The site on this phage tail terminator-like protein from Enterobacterales posed a problem of mixed chemistry. Glutamates, which are costly to strip of water, lay among small nonpolar patches on a helix and its neighbouring loops, and a nanobody had to accommodate both.

Target sequence: MSRPDITTVLEARLGEWAEGRGLQVAYDNIPFDPPGGIYLTSHDMPATPYAIDLSQRSKVFIGVYQVNVVIPAAQGRAAGKAIASQLEDLFANGTEMSGEEFSCYISTEPAQFAGIPSGTTYTIPISMNYRADVAQ

Starting nanobody: EVQLVESGGGLVQAGGSLRLSCAASGSTSRRFQQRWYRQAPGKQRELVASIFSNGIANYVDSVKGRFTISRDNAENTLYLQMNSLKPEDTAVYYCWDMGLGDKVYVYWGQGTQVTVSS

Predicted complex (target, then binder):
């Protein structure tokens, strides 16, 4: 049984929101050239799926979705912190994202982690768990 | 339902050029991202290039500087301009389209063959 395209529905939600705000996104497995301003990075970290029943006809796919707000070091951090808070709202616990044959839910409150200075950038990670129940 | 039909493939000598087209028909809510993939014999399908609704395009390193993805929204057509073709570019090329509506919809074309002879 193949994993549904959970990354696509997560990234579609992020990407539509980001485009409306003029923010570029480095999508998982898509080449990216960083801009000069604030940008986002998208990371899907799947965990081991499990079956609902012994036939293995229905499976639960779980994982962690992380969005990083990357702020160039020369810029103030206030705009990045505001974006991080908006991402917590965008992926609030219980949010549903639907593909053609599955739905994916955010299953935890998004957690904003402490910012990480790294060379010429400052990065604010936002992390949340997701769940998708798939019948075969 | 959206249908994607690729065209423009064929046989070309190394160093030559081809332009692939992907015509979309049917209704779609809103196009967000379009891509070209390719699959060589015996290999897994791989991303070649992507373009977003805001016009931002991305390329894998093996084609960067040689290939250009573009679209004509009035004609609902996605393009891949392929220059300086190499034998390793030989593959079936597929277009891919993501539409946003009440759900996220993904569509694939049936593919067009590109063969680059040495």

All structures and binding outcomes here were computed rather than measured. Numbering is sequential along each chain, not by an antibody scheme, and residues belong to the binder unless marked as the target's. Each round was compared with the working design, the best up to that point.

## Round 1: V104→L

Introducing V104→L into CDR3 sharply decreased predicted affinity. Valine had rested against target V9 and A12 while pairing its backbone with target S98. With leucine, the binder could not be placed reliably, perhaps because the longer side chain did not fit.

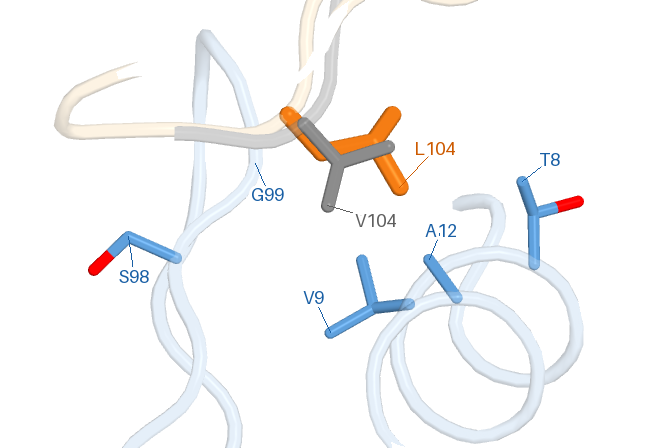
V104→L near target V9, A12 and S98, with the old side chain gray, the new one orange and target residues blue. In every panel, a dashed line is a polar contact in that particular model; the text counts only contacts that most of the models share.

## Round 2: F52→Q and N58→G

The CDR2 pair F52→Q and N58→G was classed as affinity-enhancing in the prediction and was kept. Glutamine preserved the contact with target Y27. Glycine only grazed target P31, giving up asparagine's hydrogen bond to that backbone and its packing against target I30. V106 also lost its bond to target E100, so the contacts did not explain the gain.

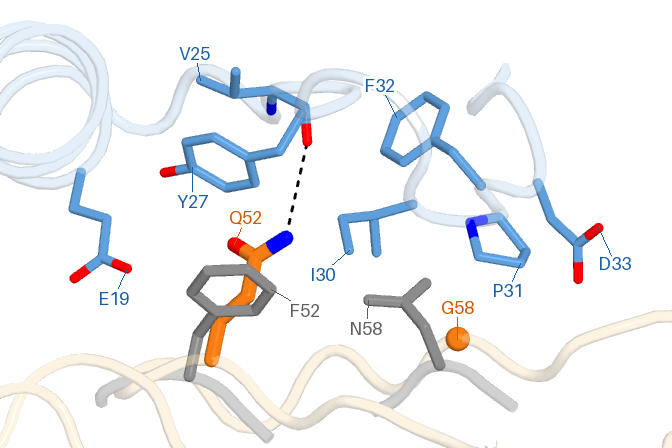
F52→Q and N58→G near target Y27, I30 and P31.

## Round 3: F32→L and S53→P

With F32→L and S53→P, the binder was expected to bind less tightly. In CDR1, leucine retained phenylalanine's contacts with target G15 and E16 but exchanged target E19 for A12. In CDR2, proline touched target E19 without replacing serine's hydrogen bond. Either edit may have loosened the hold on that glutamate.

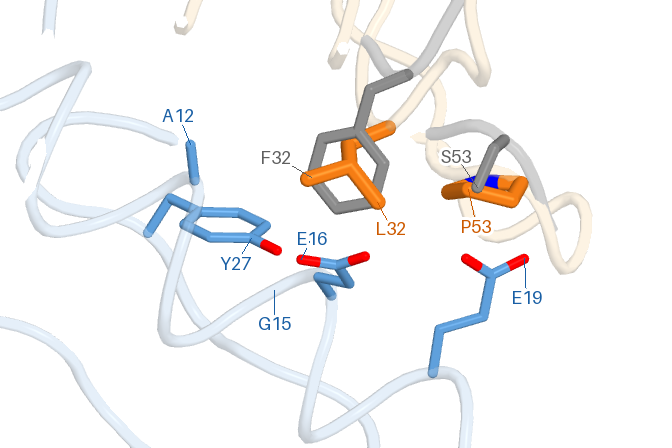
F32→L and S53→P near target A12, G15, E16 and E19.

## Round 4: N54→R

The CDR2 edit N54→R seemed not to matter for predicted binding and was not kept. Arginine lay against target E19, as asparagine had, and added a hydrogen bond to its backbone. R30 gained a salt bridge to target E19 and V106 a bond to target E100, yet these brought no clear benefit.

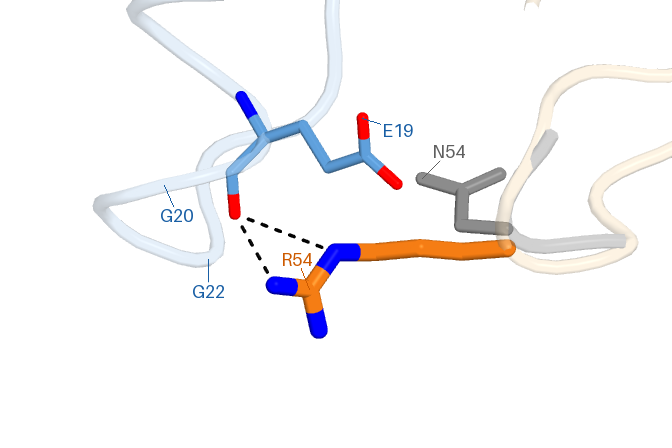
N54→R near target E19, G20 and G22.

## Round 5: Q33→M and V106→T

Introducing Q33→M and V106→T increased predicted affinity, and both entered the working design. In CDR1, methionine kept glutamine's contact with target Y27, offering the ring a less polar partner. In CDR3, valine's faint contacts gave way to a bond from threonine's backbone to target E100. Target E19 gained a salt bridge with R30 but lost contact with binder F32. Neither edit could be credited alone.

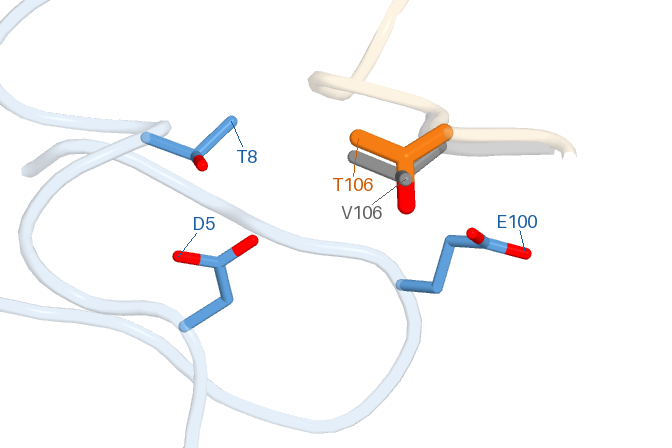
V106→T near target D5, T8 and E100.

## Round 6: K103→N and Y105→N

The CDR3 pair K103→N and Y105→N was computed to be affinity-reducing. Lysine had stretched along target S98, G99 and E100, bonding to the last one's backbone, whereas N103 reached only S98. N105 retained little of tyrosine's contact with target E100, and T106 lost its bond there. The shorter side chains probably covered this loop too thinly.

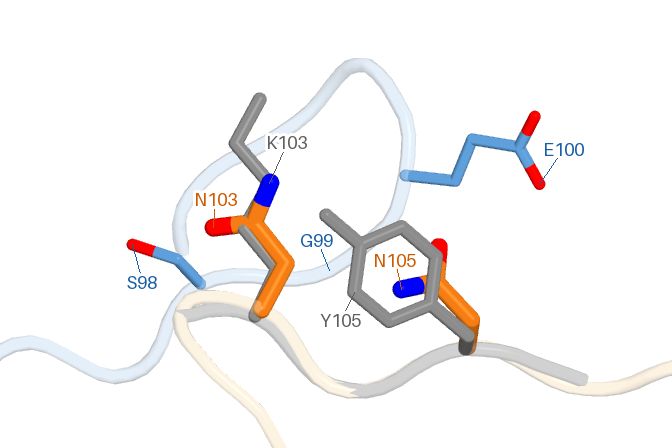
K103→N and Y105→N near target S98, G99 and E100.

## Round 7: G58→N

With G58→N, the binder was expected to bind more tightly, and this return to the starting residue was kept. Asparagine settled against target P31, which glycine had hardly reached. Q52 gained a hydrogen bond to target Y27, and F32 regained target E19, suggesting that replacing flexible glycine steadied CDR2 and its surroundings.

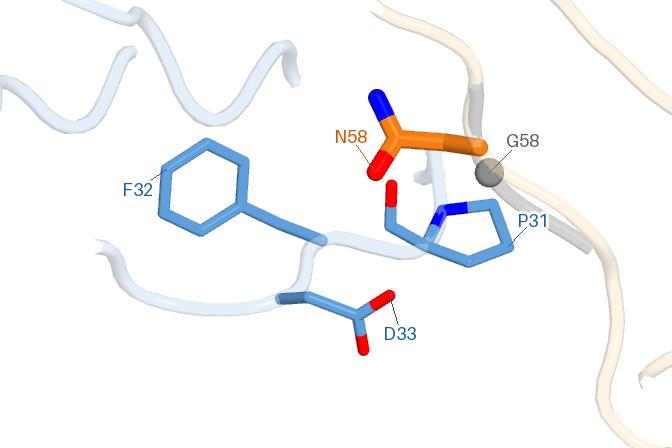
G58→N near target P31, F32 and D33.

## Round 8: I56→L

The CDR2 edit I56→L seemed to hurt predicted binding. Both isomers touched target Q24, but the bond from Q52 to target Y27 disappeared. Isoleucine branches closer to the backbone and may have held the loop in a more suitable shape.

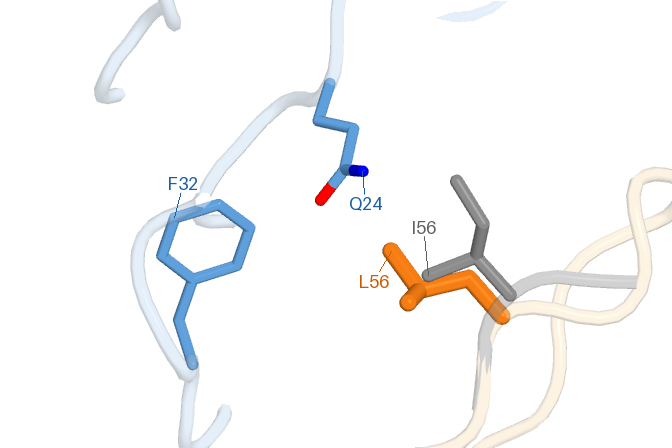
I56→L near target Q24 and F32.

## Round 9: N58→P and Y59→E

Introducing N58→P and Y59→E into CDR2 decreased predicted affinity. Proline kept the contact with target P31 and added target F32, while position 59 remained peripheral. However, Q52 lost its bond to target Y27, L47 left target P31, and binder F32 left target E19. Proline's rigidity or the added negative charge may have shifted the fit.

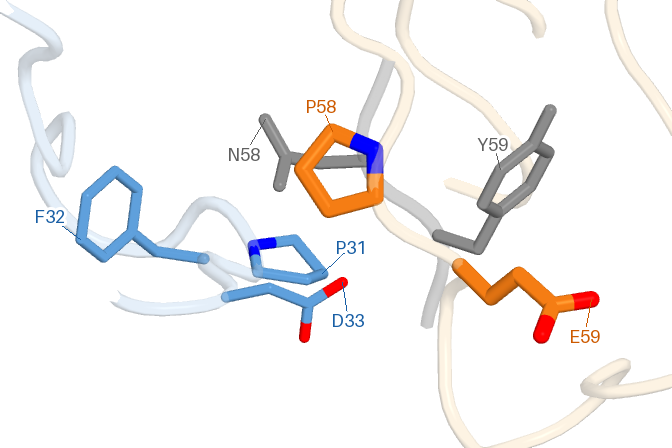
N58→P and Y59→E near target P31, F32 and D33.

## Round 10: F32→A and N54→Y

The prediction classed F32→A with N54→Y as strongly affinity-reducing. F32 had covered target G15, E16 and E19, and N54 had touched E19 and bonded to it through its own backbone. No dependable arrangement emerged afterward, so the effects of removing one ring and adding another could not be separated.

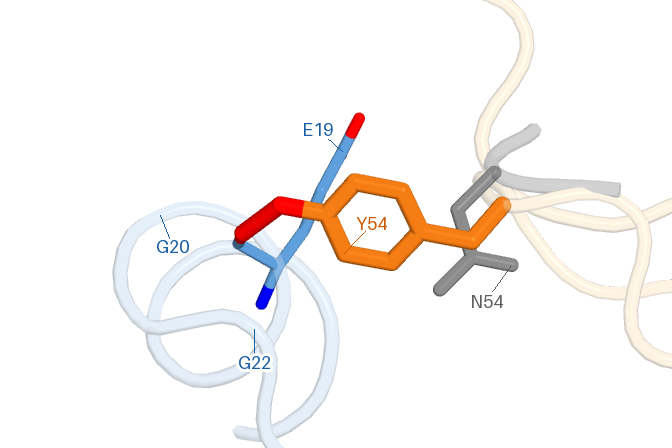
N54→Y near target E19, G20 and G22.

## Round 11: F32→Y

With F32→Y, the binder was expected to bind far less tightly. Tyrosine made hydrogen bonds to target Y27 and the backbone of target G15, but lost phenylalanine's contact with target E19. R30's salt bridge to E19 and Q52's bond to Y27 also vanished. Accommodating the hydroxyl apparently disturbed more than its new bonds repaid.

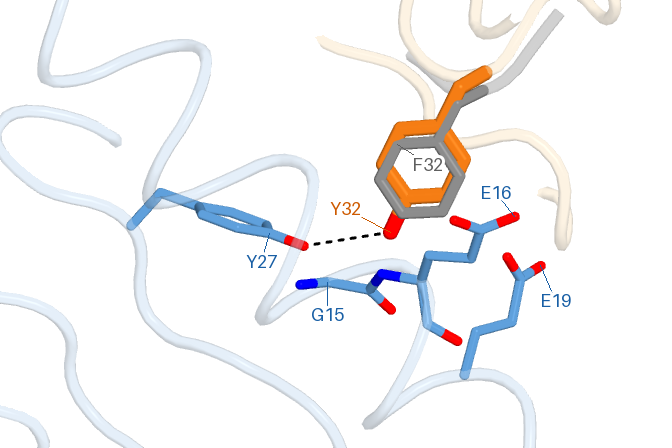
F32→Y near target G15, E16, E19 and Y27.

## Round 12: N54→S

N54→S appeared to weaken modelled binding. Serine preserved the backbone hydrogen bond to target E19 but lacked asparagine's packing there. Q52 lost its bond to target Y27, although N58 gained one to target P31. Serine may have been too small to support this edge of the interface.

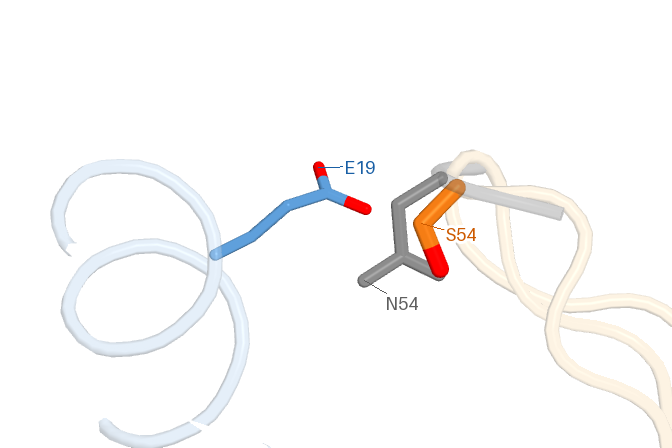
N54→S near target E19.

## Round 13: I56→L and Y59→S

Introducing I56→L and Y59→S lowered predicted affinity. Leucine only skimmed target Q24, where isoleucine had sat firmly, and position 59 stayed marginal. L47 lost target P31, and Q52 lost its bond to target Y27. This agreed with round 8 but left serine's contribution unclear.

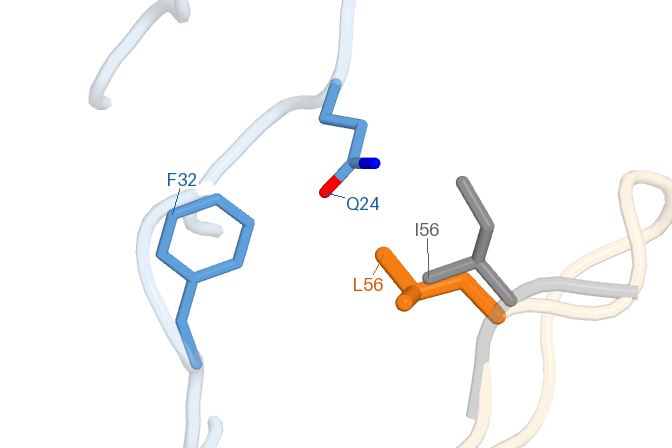
I56→L near target Q24 and F32.

## Round 14: S53→M and V104→L

The pair S53→M and V104→L was computed to be strongly affinity-reducing, and the resulting complex was too uncertain to interpret. Methionine removed the hydroxyl that had bonded to target E19, but replacing valine with leucine beside target V9 and A12 had caused a similar collapse alone in round 1.

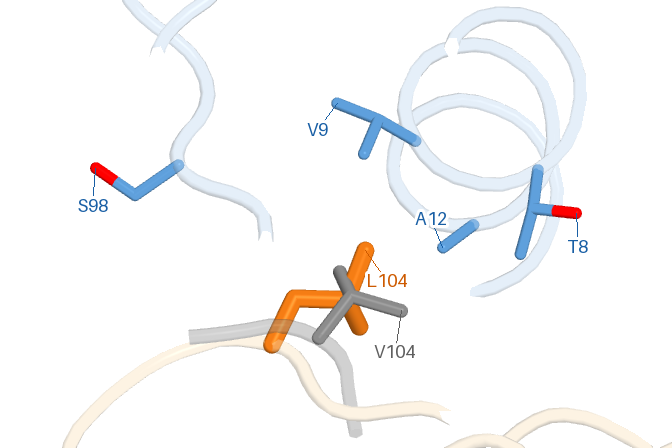
V104→L near target T8, V9, A12 and S98.

## Round 15: L100→N

With L100→N in CDR3, the binder was expected to bind much less tightly. Asparagine kept leucine's contact with target E16 and added a hydrogen bond to it, while T106 lost its bond to target E100. A bond to a well-hydrated carboxylate often gains little, and leucine's larger nonpolar surface may have been worth more.

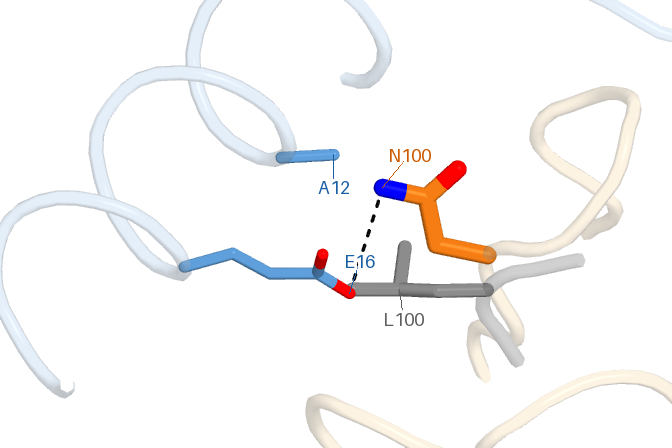
L100→N near target A12 and E16.

## Round 16: Q52→I and Y105→S

Together, Q52→I and Y105→S seemed to hurt predicted binding badly. Isoleucine lost glutamine's hydrogen bond to target Y27 and most of its contact. Serine touched target E100, as tyrosine had, and bonded to it, but T106's bond there disappeared. Either site could have accounted for the drop.

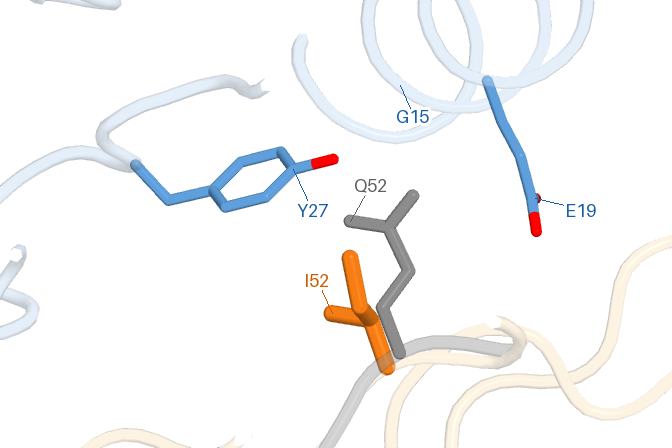
Q52→I near target G15, E19 and Y27.

## Round 17: L100→A and K103→P

Introducing L100→A and K103→P greatly decreased predicted affinity. Alanine still touched target E16 and proline still met target S98 and G99, but the bonds from K103 and T106 to target E100 were lost. New backbone bonds, from G101 to target E16 and V104 to target E100, suggested that CDR3 had rearranged without making up the loss.

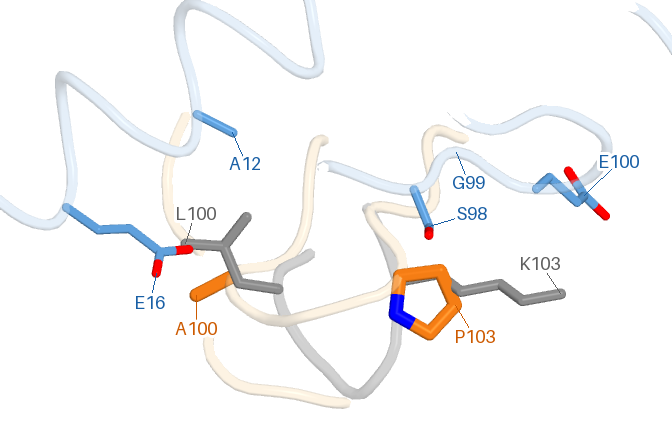
L100→A and K103→P near target E16, S98, G99 and E100.

## Round 18: S53→T and Y105→S

The pair S53→T and Y105→S was predicted to be strongly affinity-reducing. Threonine retained serine's bond to target E19, but R30 lost its salt bridge there. As in round 16, S105 gained a bond to target E100 while T106 lost one. The repetition implicated the missing tyrosine ring, although that edit was never tested alone.

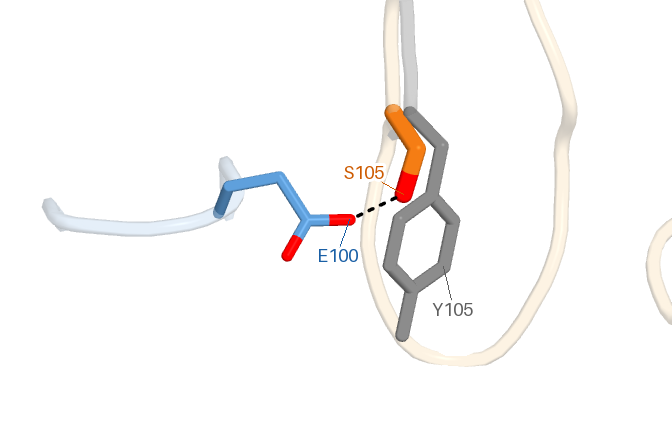
Y105→S near target E100.

## The resulting design

The best design overall came from round 7. It carried Q33→M, F52→Q and V106→T, with N58 restored. Its interface was modelled with confidence, and its predicted binding was far better than the starting nanobody's.

Final sequence: EVQLVESGGGLVQAGGSLRLSCAASGSTSRRFMQRWYRQAPGKQRELVASIQSNGIANYVDSVKGRFTISRDNAENTLYLQMNSLKPEDTAVYYCWDMGLGDKVYTYWGQGTQVTVSS

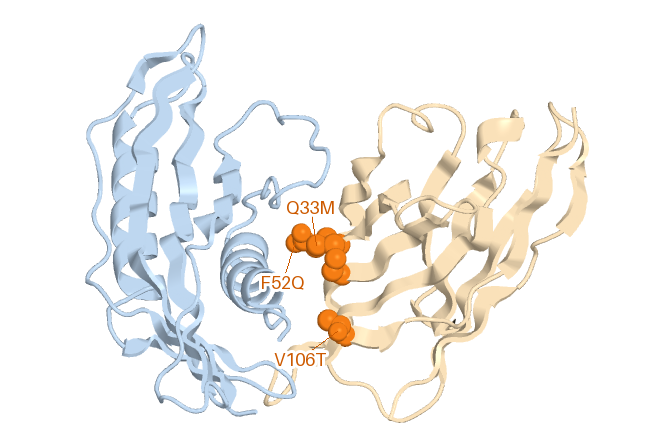
The final complex, with the target pale blue, the binder pale orange and side chains that differ from the start as orange spheres.

Along the target helix, the predictions favored closely fitted nonpolar side chains: F32, L100 and V104. Adding a hydroxyl at 32, an amide at 100 or length at 104 was each very costly. Beside them, R30 supplied positive charge to target E16 and E19, while S53 and N54 bonded to E19. Position 54 tolerated arginine but fared worse with serine.

Around target Q24, Y27 and P31, the favored combination was nonpolar M33, hydrogen-bonding Q52, β-branched I56 and asparagine rather than glycine at 58. Along target S98 to E100, it was long K103, aromatic Y105 and a backbone bond from T106. The evidence for positions 33, 52, 53, 103, 105 and 106 came only from paired edits.

Above all, the predictions argued against trading a well-fitted side chain for an extra hydrogen bond, particularly when doing so broke the bond from Q52 to target Y27 or from T106 to target E100.